The target was a protein annotated as a predicted transcriptional regulator, or possibly one domain of it. Its binding site lay mainly on two helical stretches and the loops beside them, and the binder was a 94-residue miniprotein. All structures and effects on binding described here came from computational prediction, not from laboratory measurement.

Target sequence: MSTIPDWMKDTLRSLRIKFGYSQSEAALLLGISKKTLQLWEKNSGVVSFSKMEVIEEVYNTPRDYIFFGDESAFSEIMKRRVI

Starting binder sequence: MSRIEKLIKEIQKIAKGYELRIFLVPKPILRYVLTFYLFVPEKELKKYKKLIEKQIKKYGIELKELEGFGEMIAGNLKLSKKEFEEAKKFLEKQ

The two are predicted to dock like this:
Amino acid sequence: MSTIPDWMKDTLRSLRIKFGYSQSEAALLLGISKKTLQLWEKNSGVVSFSKMEVIEEVYNTPRDYIFFGDESAFSEIMKRRVI
Amino acid sequence: MSRIEKLIKEIQKIAKGYELRIFLVPKPILRYVLTFYLFVPEKELKKYKKLIEKQIKKYGIELKELEGFGEMIAGNLKLSKKEFEEAKKFLEKQ
């Protein structure tokens, strides 16, 4: 099975926007505080495995399509990608 | 052309030379949403976000979220059912 390139994935922030949620709305659906969601959107590498399952359900997106890591690292990936 | 079709066309013009992804998401909790990701260099985020906001306001389409971060502008537009169907047909013809 081929691995999805990181540059084709969504970040937590882009997924939230894809579903039209404010941070407050998404935090409610995820069962976390708004402050926690803000931290996760900047660095989703801290998200636990059990919370990844909730994210998959709330955003209807399998984890293989979600970038878990620093948002700045995703920016560097986008800068360096080969089309 | 409907106003959503005009808006999509203007966003596509703004995005010329860059990658633009457009999504129509019909799930009930989204209530007829058009989402787009525009990939531009980080130093140009502010410029392109402003251009896009201007067009959204011009056509009176409801903006739910618009954020620039990293090398991406991500936007979400709330559409009526009619606008959603118009957008769907317009995009399918391209």

The starting binder laid its four strands against target residues Asp10 to Tyr21 and also reached target Met78, Lys79 and Arg81. Each trial made one or two substitutions in the running best, initially this starting design, and was judged against it.

With Phe69Tyr/Met72Asn applied in the first trial, predicted binding was reduced. Binder Phe69, on the third strand, had rested against target Arg13, Ser14 and Ile17, while binder Met72, on the fourth, touched the same serine. The variant could not be placed reliably on the target and was dropped. Both substitutions added polarity where nonpolar packing may have been preferable, although their effects could not be separated.

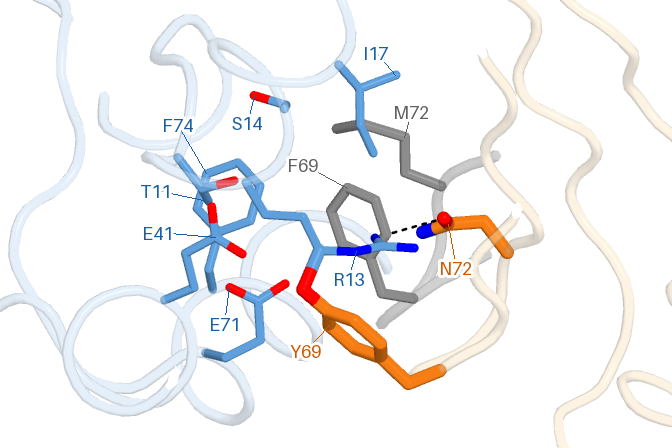
Phe69Tyr/Met72Asn near target Arg13, Ser14 and Ile17, with old side chains in gray, new ones in orange and target residues in blue. Only one of the repeated predictions is pictured each time, with dashes for its possible hydrogen bonds; the description keeps to bonds found in a majority of the models.

The second trial, Leu30Val/Glu67Leu, seemed to hurt modelled binding and was also set aside. Binder Leu30, in a loop, had contacted target Phe19, and binder Glu67, on the third strand, had formed salt bridges with target Arg13 and Arg16 while leaning on Ile17. No dependable pose emerged for the variant. Removing a negative charge beside two arginines was a plausible cause, but the shorter loop residue could have contributed.

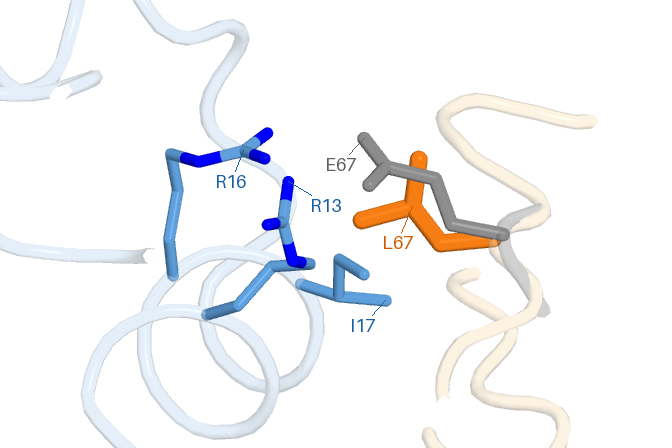
Glu67Leu, laid onto the earlier pose, beside target Arg13, Arg16 and Ile17.

In the third trial, Gly70Ala rendered the binder far stickier toward the target in the prediction. This loop glycine had only grazed target Ser75, whereas alanine packed against it. Binder Glu42 gained a salt bridge with target Lys79, and binder Glu71 settled against target Ser75 and Met78, though binder Met72 left target Ser14. The added methyl group probably filled a small gap and may have steadied the loop, since alanine allows fewer backbone shapes than glycine. This variant became the running best.

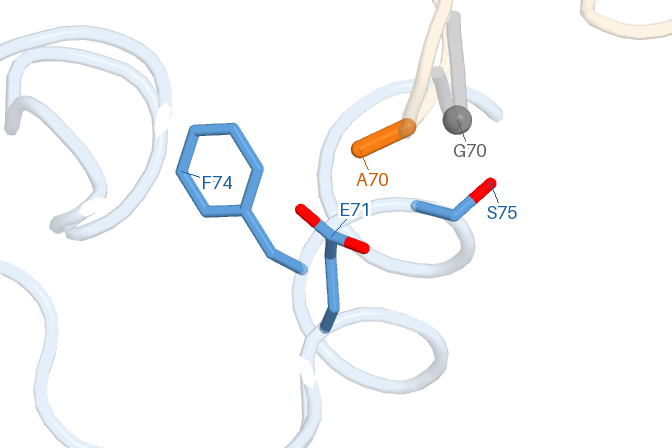
Gly70Ala beside target Glu71, Phe74 and Ser75.

Under the Val25Leu/Asn76Gln variant, interaction with the target was predicted to be strongly disfavoured. Binder Val25, on the first strand, had touched target Phe19. Binder Asn76, on the fourth, had hydrogen-bonded to the backbone of target Ile17 and Lys18. Each substitution added one carbon, perhaps too much for a close fit, but the resulting pose was too uncertain to confirm this. Neither was kept.

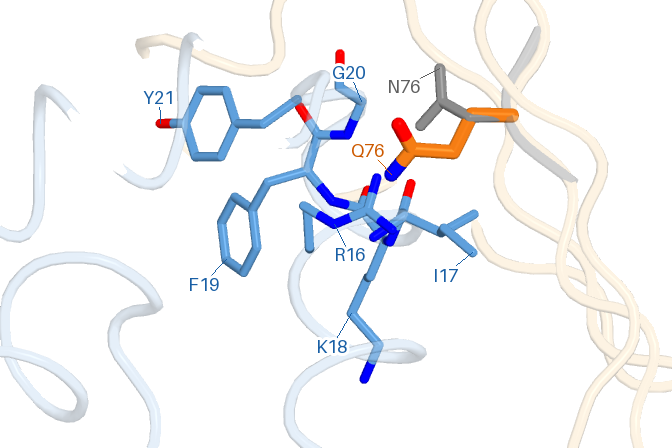
Asn76Gln, laid onto the earlier pose, with target residues Arg16 through Tyr21.

Following Glu65Thr, the modelled complex was less stable, so glutamate stayed. In the running best, this third-strand residue formed a salt bridge with target Arg16 and lay against Ile17, Gly20 and Tyr21. Threonine retained only the Ile17 contact, presumably lacking the reach and charge for the rest. A new contact between binder Pro28 and target Tyr21 did not make up the loss.

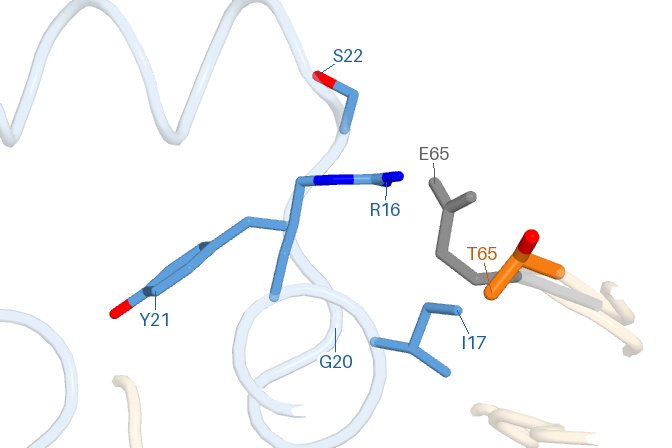
Glu65Thr among target Arg16, Ile17, Gly20 and Tyr21.

With Leu30Lys/Glu83Gln applied, computed binding was enhanced, and both substitutions joined Gly70Ala in the running best. Neither the loop position 30 nor position 83, on the binder's third helix, held a consistent target contact just before or after the change. Binder Met72 regained its contact with target Ser14, but the contacts did not clearly explain the gain, and neither substitution could be credited alone.

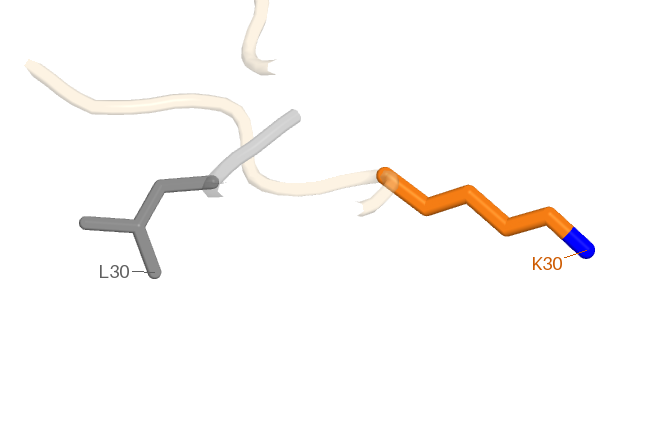
Leu30Lys, with the old binder laid onto the new pose and no target residue close enough to draw.

Tyr37Leu seemed to hurt predicted binding severely and was discarded. Binder Tyr37, on the second strand, had packed against target Asp10, Ser14 and Lys18, and had hydrogen-bonded to Asp10 and the Ser14 backbone. Leucine offered neither a flat ring nor a side-chain hydrogen bond, which may explain why the variant found no convincing position on the target.

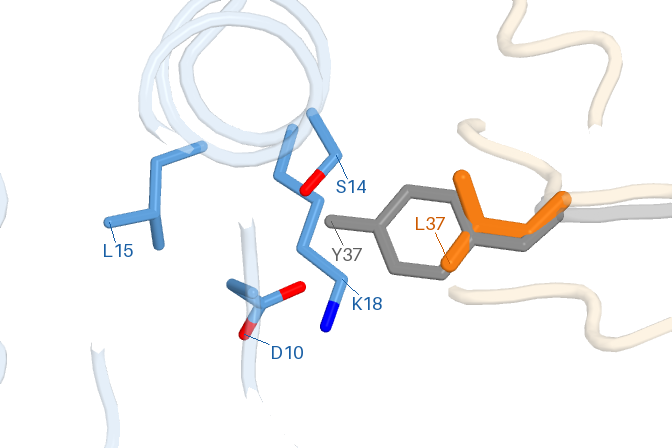
Tyr37Leu beside target Asp10, Ser14, Leu15 and Lys18.

In the eighth trial, Lys64Leu left the modelled binder much less sticky toward the target. Binder Lys64, on the third strand, had merely brushed target Gly20, yet the leucine variant could not be placed with confidence. So marginal a contact did not account for so large a loss. Lysine was retained.

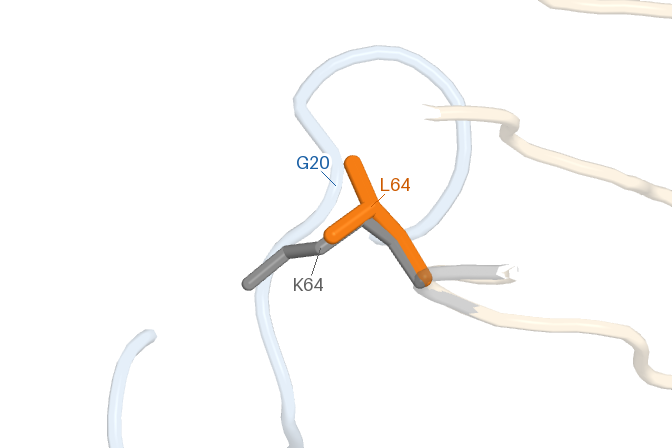
Lys64Leu, laid onto the earlier pose, near target Gly20.

Under the Tyr37Phe variant, the computed interaction was strongly disfavoured, and the running best stood. Phenylalanine still packed against target Ser14 and Lys18, but lost all contact with Asp10 and the hydrogen bond to the Ser14 backbone. Binder Met72 also shifted from target Ser14 to Phe74, and binder Lys27 left target Phe19. Because only a hydroxyl had been removed, the result suggested that ring packing was insufficient here without hydrogen bonding.

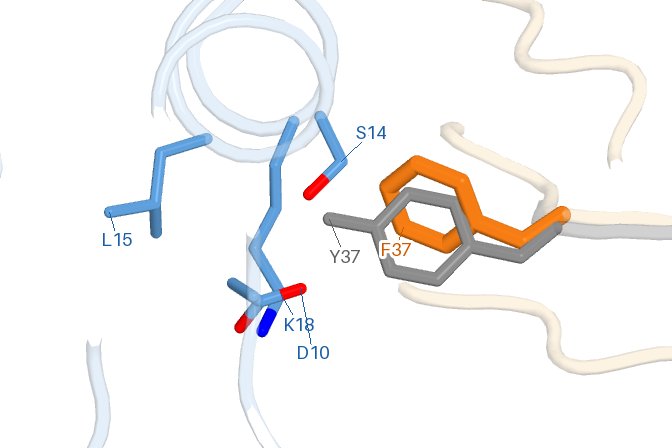
Tyr37Phe with target Asp10, Ser14, Leu15 and Lys18.

Following Phe39Leu, the complex was predicted to be far less stable. Binder Phe39, on the second strand, had rested on target Met78, and the variant had no well-defined pose. Aromatic rings often pair well with methionine, and the smaller, branched leucine probably could not supply the same surface. Phenylalanine stayed.

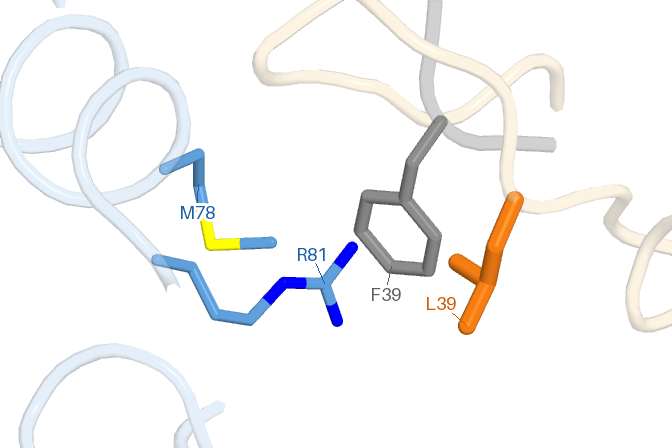
Phe39Leu near target Met78 and Arg81.

With Tyr37Ala applied, expected binding was greatly reduced, and the substitution was rejected. A methyl group replaced the ring and hydroxyl that had engaged target Asp10, Ser14 and Lys18, and no reliable pose remained. This fitted the idea that the position needed both packing and a polar group.

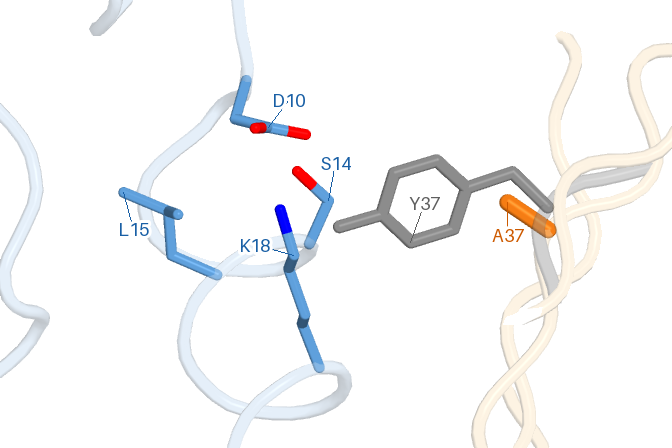
Tyr37Ala facing target Asp10, Ser14, Leu15 and Lys18.

Arg21Asp/Lys27Gln appeared to do great harm to modelled binding and was not carried forward. Binder Arg21, on the first strand, had sat near the similarly charged target Arg81, but aspartate made no lasting contact in its place. Binder Lys27, in a loop, had packed against target Phe19, which glutamine only skimmed. Several contacts shifted elsewhere: among them, binder Lys64 gained a salt bridge with target Glu25, while binder Asn76 lost its hydrogen bond to the target Lys18 backbone. Such losses may have outweighed any relief from charge repulsion.

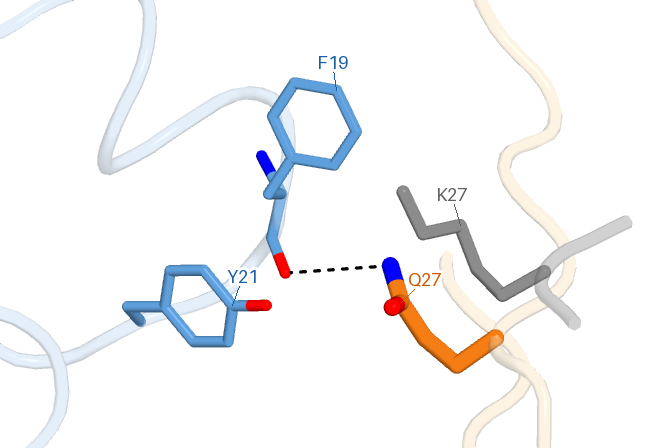
Lys27Gln beside target Phe19 and Tyr21.

In the thirteenth trial, Glu42His left the binder about as sticky as before in the prediction, so the running best was unchanged. Binder Glu42, on the second helix, had made a hydrogen bond to target Ser75 and a salt bridge with Lys79. Histidine kept neither, but binder Glu71 picked up a hydrogen bond to target Ser75, possibly compensating.

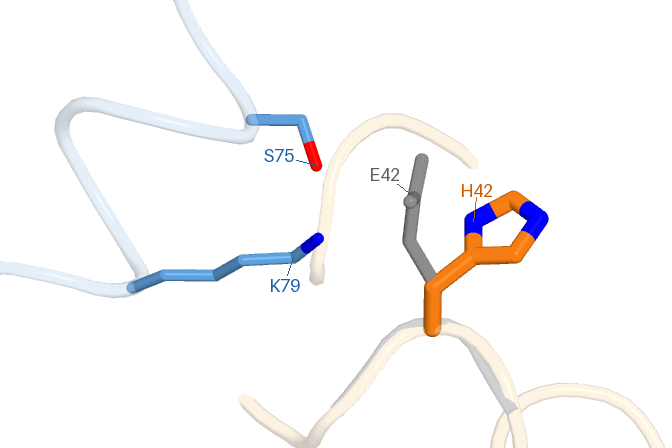
Glu42His near target Ser75 and Lys79.

Under the Asn76Glu variant, the predicted interaction was heavily disfavoured, and asparagine was kept. It had bonded to the backbone of target Ile17 and Lys18 and touched Ile17 and Gly20, whereas the variant's placement was uncertain. Glutamate is longer and, when charged, cannot donate a side-chain hydrogen bond. Together with the earlier glutamine-containing variant, this suggested a preference for a short amide.

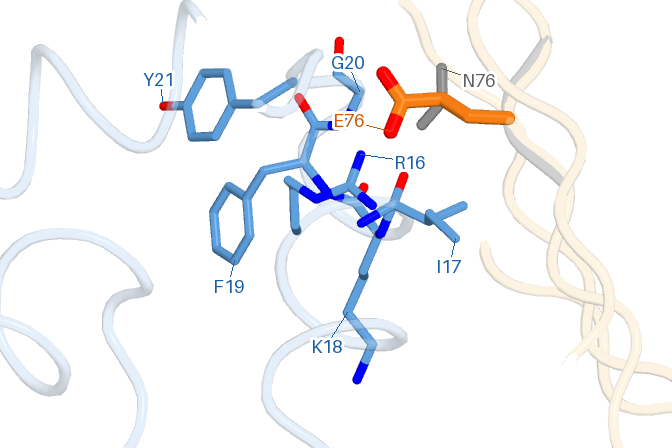
Asn76Glu, laid onto the earlier pose, with target residues Arg16 through Tyr21.

Following Tyr37His, the modelled complex was more stable, and this variant became the running best. Histidine gave up target Asp10 but preserved the packing against Ser14 and Lys18 and the hydrogen bond to the Ser14 backbone. Leucine, phenylalanine and alanine could not make that bond, so it probably mattered more than the one to Asp10. Binder Thr35, Glu42 and Ala70 gained packing against target Ile17, Lys79 and Phe74, respectively. Meanwhile, target Arg81 lost both its salt bridge with binder Glu19 and its closeness to binder Arg21, and binder Lys27 left target Phe19.

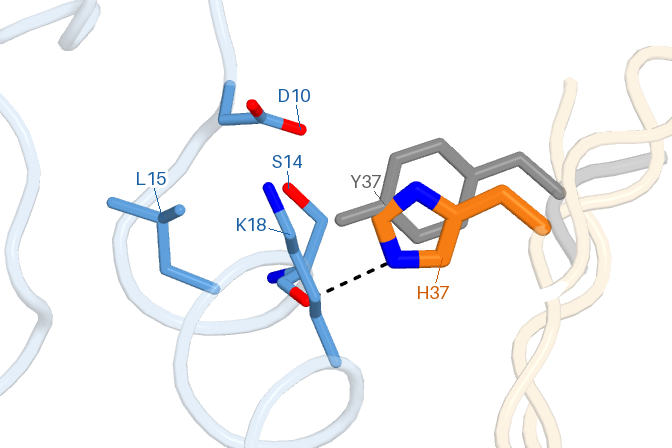
Tyr37His beside target Asp10, Ser14, Leu15 and Lys18.

With Glu67Lys applied, predicted binding fell sharply, and the substitution was dropped. By then, binder Glu67 only packed against target Ile17, but target Arg13 and Arg16 remained nearby. The lysine variant gave no trustworthy pose, plausibly because those arginines repelled the new positive charge.

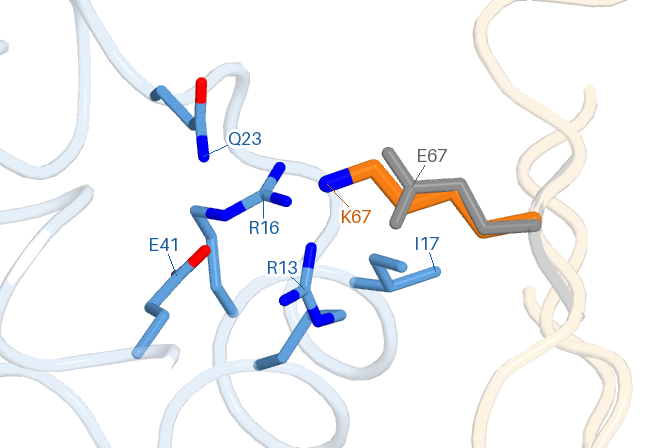
Glu67Lys, laid onto the earlier pose, near target Arg13, Arg16 and Ile17.

The best design overall carried Leu30Lys/Tyr37His/Gly70Ala/Glu83Gln and was predicted to bind far better than the start, with a confidently modelled interface.

Final binder sequence: MSRIEKLIKEIQKIAKGYELRIFLVPKPIKRYVLTFHLFVPEKELKKYKKLIEKQIKKYGIELKELEGFAEMIAGNLKLSKKQFEEAKKFLEKQ

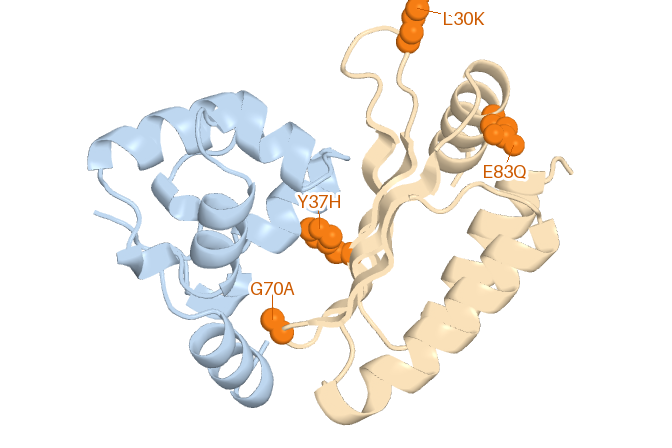
The whole final complex, with the target in pale blue, the binder in pale orange and side chains that differ from the start as orange spheres.

Along target Arg13 to Gly20, the predictions favoured a binder that combined close packing with hydrogen bonds to the target backbone. That meant a ring able to bond to target Ser14 at binder position 37, preferably histidine, supported by Thr35 and the short amide of Asn76. They also favoured glutamates at binder positions 65 and 67, near the target's arginines, and the nonpolar pair Phe69 and Met72. Against target Phe74 to Met78, they preferred alanine to glycine at binder position 70 and phenylalanine to leucine at 39, while position 42 tolerated histidine. Binder Lys64 and the Lys30/Gln83 pair were favoured for reasons the contacts left unclear. The changes they argued against were a purely nonpolar side chain at 37, a short neutral one at 65, a positive charge at 67 and a longer or acidic side chain at 76.